Side-chain substitutions in a minibinder for a GTP cyclohydrolase 1 type 2 homolog

The starting design is a helical, 67-residue minibinder that rests mainly on its third helix against a GTP cyclohydrolase 1 type 2 homolog from Verrucomicrobiota. All structures are computed, and every statement about binding is a prediction from a modeled interface, not a measurement.

Target sequence: MPTLQEIVAFCDQRVRLSEVKDFDGAYNGLQLENNGKVRKIAAAVDAGRVPFEAAIQQGADFIICHHGLYWSKPIPLVGTDYTKIKLALDNNLAVYGSHLPLDCHSEIGNNALLAQKLGLEVIDTFLPYEGTNIAVIAKGASGGRVAVSQALQQLFPDTYHAIEYGSDSPDRIAILTGSGQSAVPHLKTHGIDTLITGELRQHHFNMAQELKLNLYPCGHYATEVFGVQALAQEVAKHFDIEWTFIEQPCRI

Starting binder sequence: GIDPFELDRELKRMPPDEIFDVLRRLADGDPEELDAYHLYAWANMYYYEFGDMRFYDLARETLERIQ

Modelled complex:
């Protein structure tokens, strides 16, 4: 049975924790300890009370989250936040967060894994943040945007959306899972008119018309399920322990 | 030259009046310093963020340069 320290060291090295800077307030790595041993790993997108309850009910004592406990501003541990932390501590649940490291990782990051699931070849990265590019650029599909749309509908049947005012056969396709707003101002200046993402704002519809863009916001949650599962699976395989994904169906 | 990625991050930390002053100055300056595509995209986004007509007018002006 692996120690908590061994699990954390594997995760830190795999996601290149020390090499990827994150947004202000985000903390990557171990966020809450357990008793020092790990028998079963859970993976979830969000570090919320409901995912914690489900992970505990399934016997997990370590959970990998894309949006961890320290994702944004520091929070006082009062009220519902106290209750959530107490739940984890009382049930021996360690919490590990990995945000940007699991978005932009070339093998197990959300962007790379989404490209792979769509059958798209990643050819470059862009959108620098503190020395790391947080989005990928894929080569356009031979079947044009129709092939891309069909693949997205199959992968995201409940959250697929399309805004198609760009080219029929895009040569370059930007992929940024989760929130896609930050990519939009930089698309055309990088020879890109097509973005696959999780979430956009209503005003991006008119912007796509004016700038002639293809935008595919396919769900913030849905596009971020890949990295935490890939990491959990690799950890579980390496240490010969069980893992489970804690699904919280979210339509946005 | 201007790094549009760094500027994008800096703009997000500014209050609306300061954002507008920066974008207005860039729009009035050397067109080779920053592509009008960025100016339009940012002005359009901040119009919807703040409901400020100065950003709407700037977005319209810069869109005409792109077309």
């Amino acid at each position: 049975m692996p120690t908590l320290q061994e699990i954390v060291a594997f995760c830190d090295q795999r996601v290149r924790l020390s090499e990827v800077k994150d947004f202000d307030g985000a903390y990557n790595g171990l966020q809450l300890e357990n008793n020092g041993k790990v028998r079963k790993i859970a993976a979830a997108v969000d570090a919320g009370r409901v995912p914690f309850e489900a992970a505990i009910q399934q016997g997990a004592d370590f959970i990998i989250c894309h949006h961890g406990l320290y994702w944004s501003k520091p929070i006082p541990l009062v009220g519902t936040d106290y209750t959530k932390i107490k739940l984890a501590l009382d049930n021996n649940l360690a919490v590990y967060g990995s945000h940007l490291p699991l978005d932009c990782h070339s093998e197990i990051g959300n962007n790379a894994l989404l490209a792979q699931k769509l059958g798209l070849e990643v050819i470059d990265t862009f959108l620098p943040y503190e020395g790391t590019n947080i989005a990928v650029i894929a080569k356009g599909a031979s079947g044009g945007r129709v092939a891309v749309s069909q693949a997205l509908q199959q992968l995201f049947p409940d959250t697929y959306h399309a805004i198609e005012y760009g080219s029929d056969s895009p040569d370059r396709i930007a992929i940024l899972t989760g929130s896609g707003q930050s990519a939009v101002p930089h698309l055309k200046t990088h020879g890109i008119d097509t973005l696959i993402t999780g979430e956009l704002r209503q005003h991006h519809f008119n912007m796509a018309q004016e700038l002639k863009l293809n935008l595919y916001p396919c769900g913030h949650y849905a596009t971020e399920v890949f990295g935490v599962q890939a990491l959990a699976q690799e950890v579980a395989k390496h240490f010969d322990i069980e893992w489970t994904f804690i699904e919280q169906p979210c339509r946005i | 030259g201007i790094d549009p990625f760094e500027l994008d991050r800096e703009l997000k930390r500014m209050p609306p009046d300061e954002i507008f002053d920066v974008l207005r100055r860039l729009a009035d300056g050397d067109p080779e310093e920053l592509d009008a595509y960025h100016l339009y995209a940012w002005a359009n986004m901040y119009y919807y963020e703040f409901g400020d007509m100065r950003f709407y007018d700037l977005a319209r002006e810069t869109l005409e340069r792109i077309q």

Along helix 3, binder Y37, H38, A41, W42 and M45 gather around target P185, while binder Y40, N44 and Y48 meet target L211, M207 and H203, respectively. From helix 1, binder F5 lies against target L127, P128, H186 and H190. All substitutions are in the binder, and each variant is compared with the current lead, initially this design.

The first variant changes Y to L at position 40, M to H at position 45 and E to D at position 49. Y40 contacts target L211, M45 contacts target P185 and H203, and E49 grazes target R201. The combination is computed to be strongly unfavorable. No reliable pose emerges, possibly because nonpolar contact is reduced at two places.

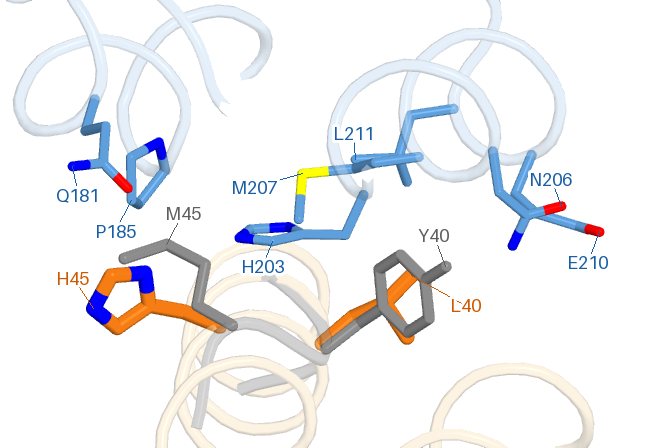
Y to L at position 40 and M to H at position 45, overlaid on the earlier pose near target P185, H203 and L211, with old side chains gray, new ones orange and target residues blue. Throughout, dashed lines are the polar contacts of just the one model drawn; the text counts only contacts that most of the models share.

The next variant pairs L to Q at position 34 with A to N at position 41. L34 has no stable partner, and A41 sits against target P185. The pair underperforms by a wide margin in silico. The binder cannot be placed with confidence, and the original contacts do not reveal why.

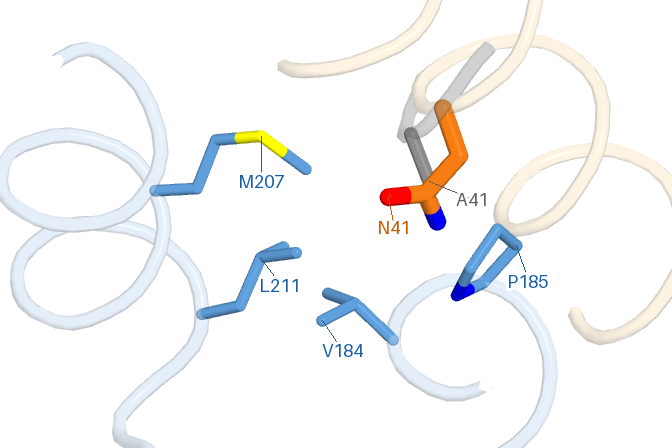
A to N at position 41, near target P185 and M207.

A to N at position 41 then appears with K to R at position 12 and M to E at position 45. K12 brushes target S182, while A41 and M45 share target P185, and M45 also reaches target H203. This variant outperforms the starting design in silico and becomes the current lead. N41 adds contact with target M207, E45 only skims target H203, and R12 has no lasting contact. The longer reach of asparagine may help, but its effect is not isolated.

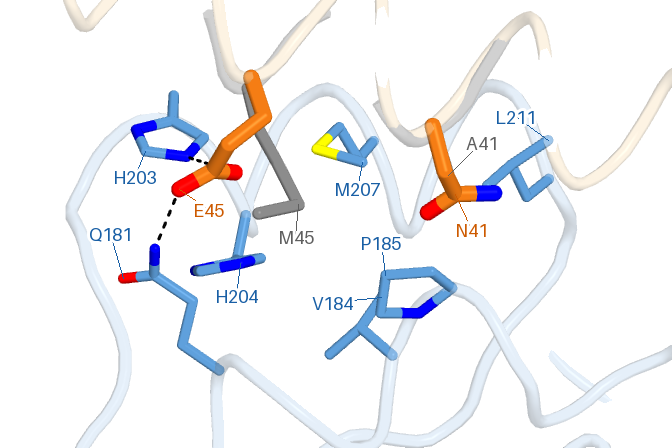
A to N at position 41 and M to E at position 45, near target P185, H203 and M207.

Another variant combines E to L at position 33, L to Q at position 34 and N to S at position 44. Of the old residues, only N44 has a consistent partner, target M207. The result is computed to be highly unfavorable. No dependable pose is found; replacing a charge with a potentially exposed leucine may contribute.

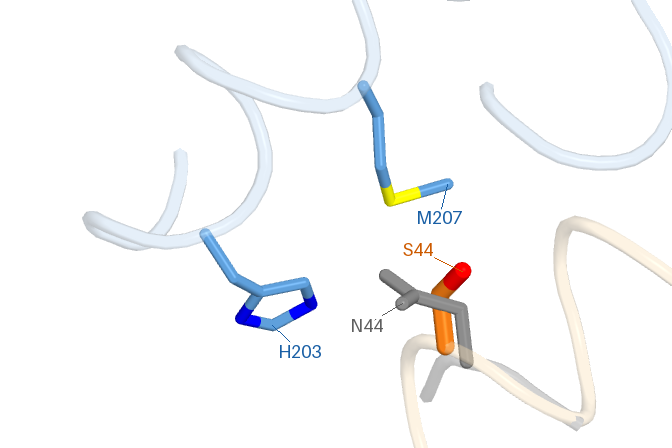
N to S at position 44, near target H203 and M207.

Toward the C terminus, a variant changes Y to V at position 48, R to Q at position 60 and L to F at position 63. Y48 touches target H203, L63 touches target E210, and R60 has no regular partner. The computed effect is about neutral, and the current lead stays. V48 and F63 keep the same partners, suggesting some tolerance of side-chain size at these positions.

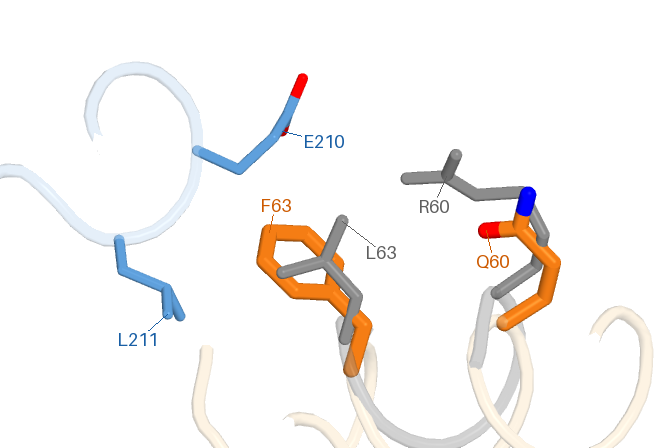
R to Q at position 60 and L to F at position 63, with target E210 and L211.

On helix 3, L to Q at position 34 and N to S at position 44 now accompany H to Q at position 38. L34 lacks a stable contact, N44 meets target M207, and H38 hydrogen-bonds to the backbone of target P185 while touching target H186 and T189. The set is computed to be favorable and is carried forward.

The binder shifts, and Q34 takes over the backbone bond and adds hydrogen bonds to target H186 and T189. Q38 rests on target P185, S44 meets target H203, and F5 trades target P128, H186 and H190 for F23, Y129 and I134. The amide's bonding and the more hydrophobic seat for F5 plausibly explain the gain. Since Q34 and S44 fare poorly alongside L33 and H38, their value appears to depend on their neighbors.

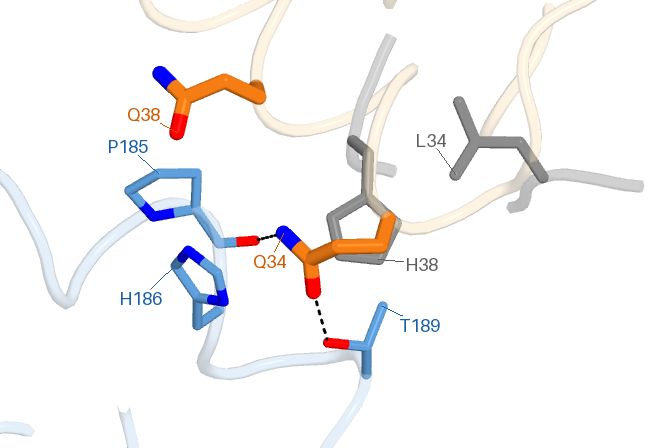
L to Q at position 34 and H to Q at position 38, near target P185, H186 and T189.

The following variant changes E to A at position 33, E to D at position 45 and R to Q at position 60. In the shifted pose, E33 touches target T189, E45 contacts target H203 and forms a salt bridge with target R201, and R60 remains unengaged. It underperforms in silico. D45 keeps both partners and new polar contacts appear elsewhere, but A33 hardly reaches target T189. That loss, or aspartate's lower helix propensity, may outweigh the additions.

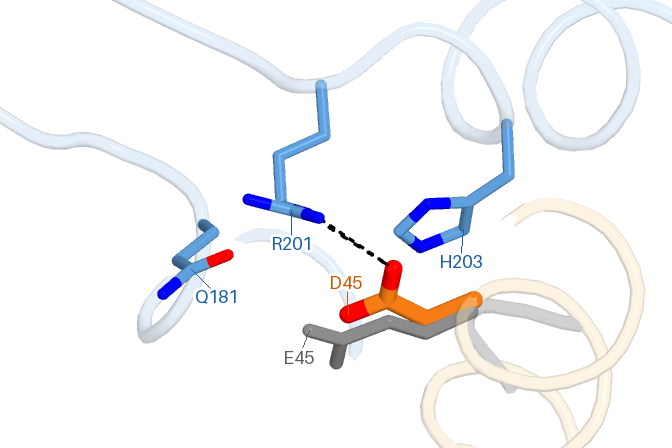
E to D at position 45, near target R201 and H203.

R to Y at position 12 is tested with Y to H at position 37. R12 lies near the like-charged target R201, and Y37 spans target P185, K188, T189 and L211. In silico, the variant underperforms severely and yields no trustworthy pose. Any relief of repulsion may be outweighed by putting a smaller, more polar ring on that broad patch.

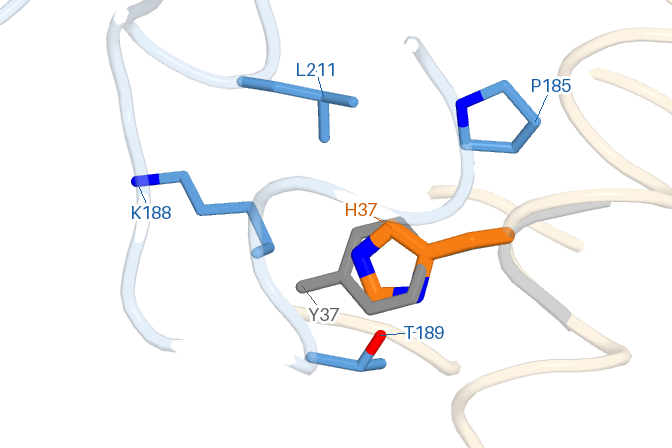
Y to H at position 37, overlaid on the earlier pose near target P185, K188, T189 and L211.

The next substitutions are Q to M at position 34, L to M at position 63 and I to R at position 66. Q34 bonds to target P185, H186 and T189, L63 meets target E210, and I66 has no persistent contact. Together they are computed to be very unfavorable. The pose is uncertain, but methionine cannot reproduce the amide's hydrogen bonds, a likely cost.

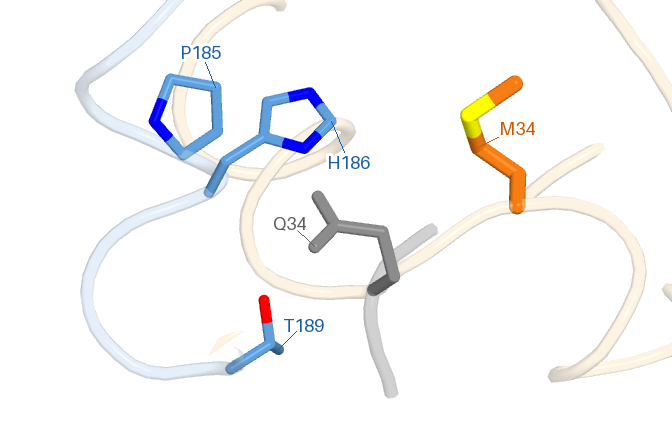
Q to M at position 34, overlaid on the earlier pose near target P185, H186 and T189.

A further variant changes F to M at position 5, Y to W at position 40 and S to N at position 44. F5 nestles among target F23, L127, Y129, I134 and S182; Y40 covers target M207 and L211; S44 meets target H203. It greatly underperforms the current lead in silico. M5 loses only target S182, W40 adds target E210, N44 keeps its partner, and binder E6 gains hydrogen bonds. These contacts do not explain so large a drop.

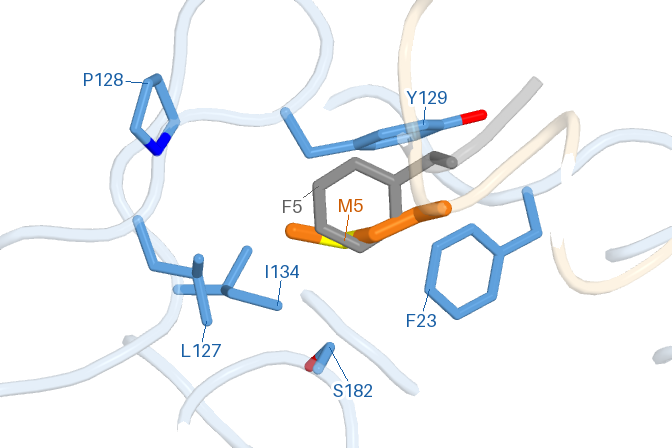
F to M at position 5, among target F23, L127, Y129 and I134.

R to L at position 9 comes with Y to F at position 37. R9 forms a salt bridge with target D24, and Y37 occupies the patch between target P185 and L211. The pair is computed to be strongly unfavorable, with no well-defined pose. Loss of the charge, the tyrosine hydroxyl or both could be responsible.

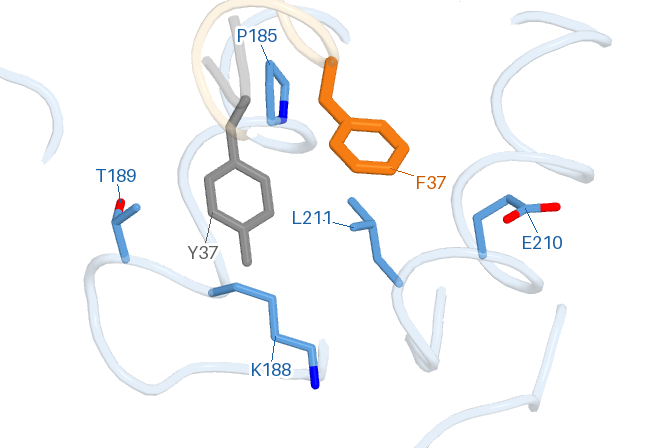
Y to F at position 37, near target P185, K188, T189 and L211.

Another set changes Q to R at position 38, R to V at position 60 and I to Q at position 66. Only Q38 steadily touches the target, at P185. This set underperforms heavily in silico, and its placement is unresolved. Arginine may fit poorly beside the proline, though the other substitutions could also disturb helix 4.

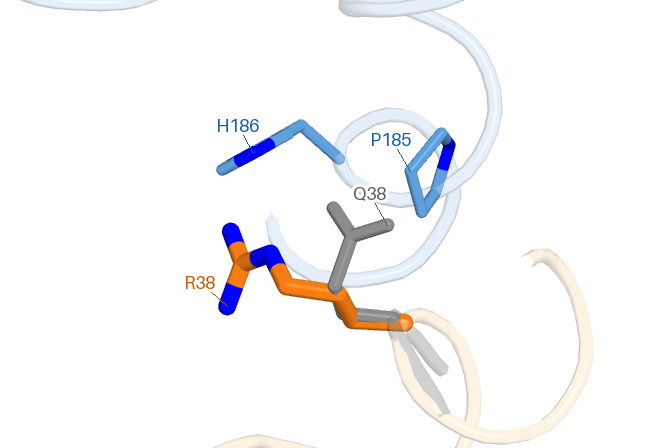
Q to R at position 38, overlaid on the earlier pose near target P185 and H186.

Y to R at position 37 is combined with S to T at position 44. Y37 lies across target P185, K188, T189 and L211, and S44 touches target H203. The outcome is computed to be highly unfavorable. No convincing pose results, perhaps because arginine replaces an aromatic face with a positive charge near target K188.

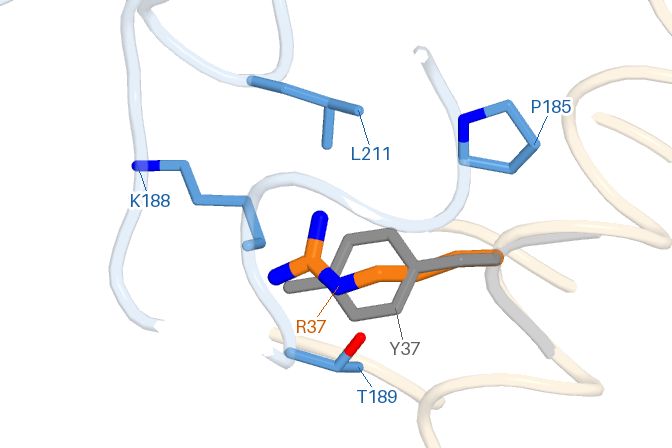
Y to R at position 37, overlaid on the earlier pose near target P185, K188 and L211.

The next variant changes Q to L at position 34, Q to N at position 38 and N to S at position 41. All three old residues contact target P185; Q34 also bonds to target H186 and T189, and N41 touches target M207 and bonds to target H203 and H204. The variant underperforms by a large margin in silico. L34 disengages, S41 retains only target P185, and N38 bonds to that proline's backbone. The binder shifts and F5 returns to its starting partners, suggesting that the replaced amides together hold the current lead's pose.

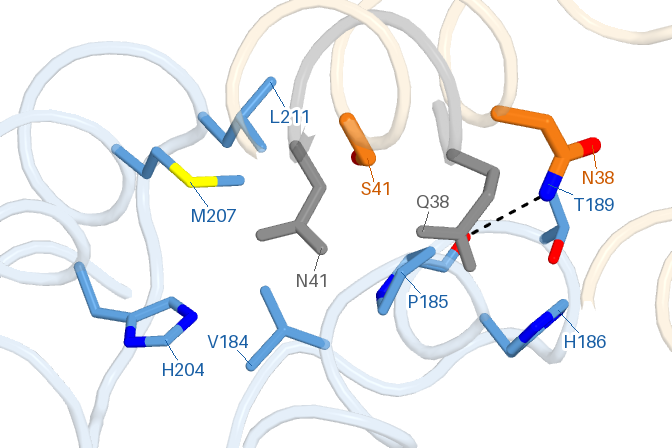
Q to N at position 38 and N to S at position 41, near target P185, H204 and M207.

F to I at position 5 is tested alongside Q to Y at position 34 and Q to M at position 38. F5 sits in the cluster around target Y129, while both glutamines engage target P185. These substitutions are computed to be very unfavorable and leave the pose undetermined. Removing both the ring of F5 and the amide of Q34 probably weakens two separate anchors.

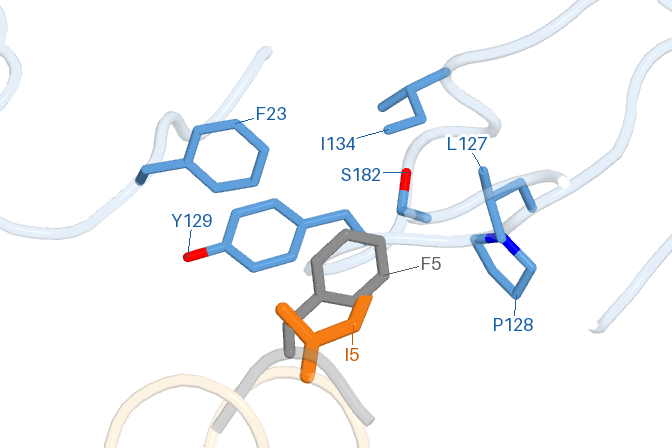
F to I at position 5, overlaid on the earlier pose near target F23, L127, Y129 and I134.

Another variant changes R to Y at position 9, Y to V at position 40 and N to Y at position 41. R9 pairs with target D24, Y40 covers target M207 and L211, and N41 bonds to target H203 and H204. In silico it underperforms sharply, without a reliable pose. Tyrosine may crowd the asparagine's site, while valine offers less surface and the salt bridge is no longer possible.

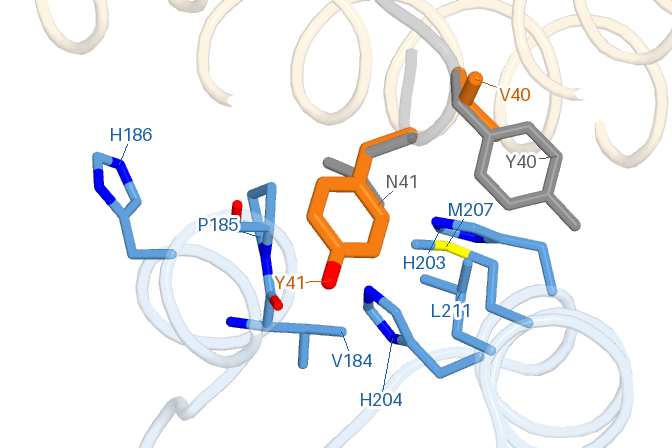
Y to V at position 40 and N to Y at position 41, overlaid on the earlier pose near target H203, H204, M207 and L211.

Y to K at position 37 is paired with L to Y at position 63. Y37 rests on the patch that includes target K188, and L63 on target E210. The pair is computed to be strongly unfavorable, and no clear placement emerges. As with arginine, lost ring contact and repulsion from target K188 are plausible causes.

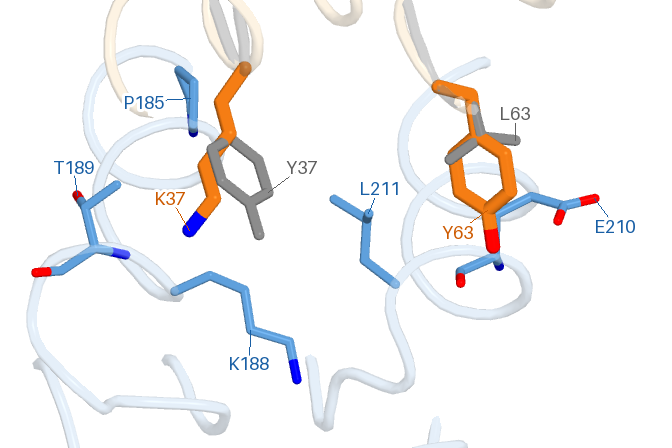
Y to K at position 37 and L to Y at position 63, overlaid on the earlier pose near target K188, E210 and L211.

I to F at position 2, in the N-terminal loop, accompanies T to I at position 62, in helix 4. Neither old residue contacts the target consistently. This variant outperforms the current lead in silico and replaces it. Neither new residue has a steady partner either, but binder Q67 gains a hydrogen bond to the backbone of target E210. The benefit may be indirect, through the binder's own packing.

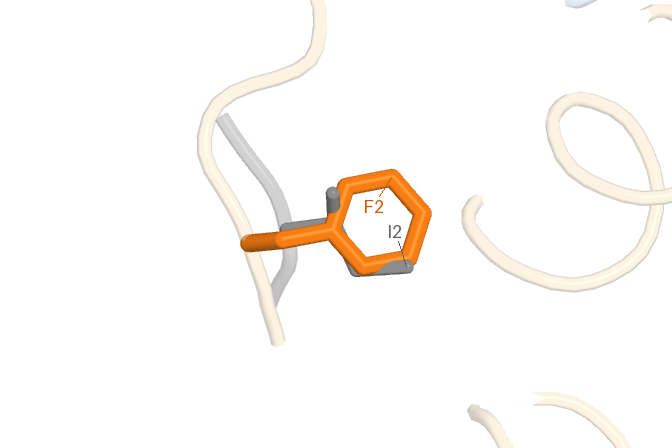
I to F at position 2, with no target residue close enough to be drawn.

This last variant is the best design overall and, with a confidently modeled interface, far outperforms the start in silico. Its substituted residues are F2, R12, Q34, Q38, N41, S44, E45 and I62.

Final binder sequence: GFDPFELDRELRRMPPDEIFDVLRRLADGDPEEQDAYQLYNWASEYYYEFGDMRFYDLAREILERIQ

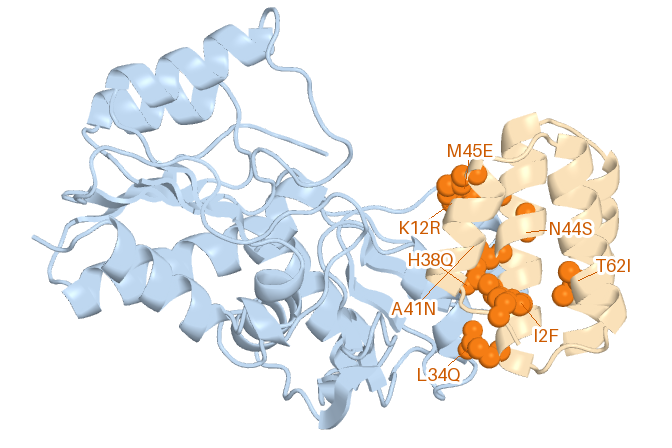
The whole final complex, with the target pale blue, the binder pale orange and side chains that differ from the start as orange spheres.

Against this target, the predictions favor a helix that surrounds target P185 with amides and aromatic rings. Binder Q34 supplies hydrogen bonds to target P185, H186 and T189, supported by Q38, and a compact N41 bonds to target H203 and H204. Tyrosines at binder positions 37 and 40 cover the surface formed by target P185, K188, M207 and L211. A small S44 sits by target H203, an acidic E45 complements target R201, and F5 provides a separate hydrophobic anchor among target F23, L127, Y129 and I134. Binder positions 48 and 63 appear to accept some other nonpolar side chains.

The predictions disfavor variants that replace Y37, even with phenylalanine, that remove the amides at positions 34 and 41, or that take the ring from position 5. Because substitutions always come in groups, these preferences are inferences about combinations, and the favored residues of helix 3 are best treated as a set.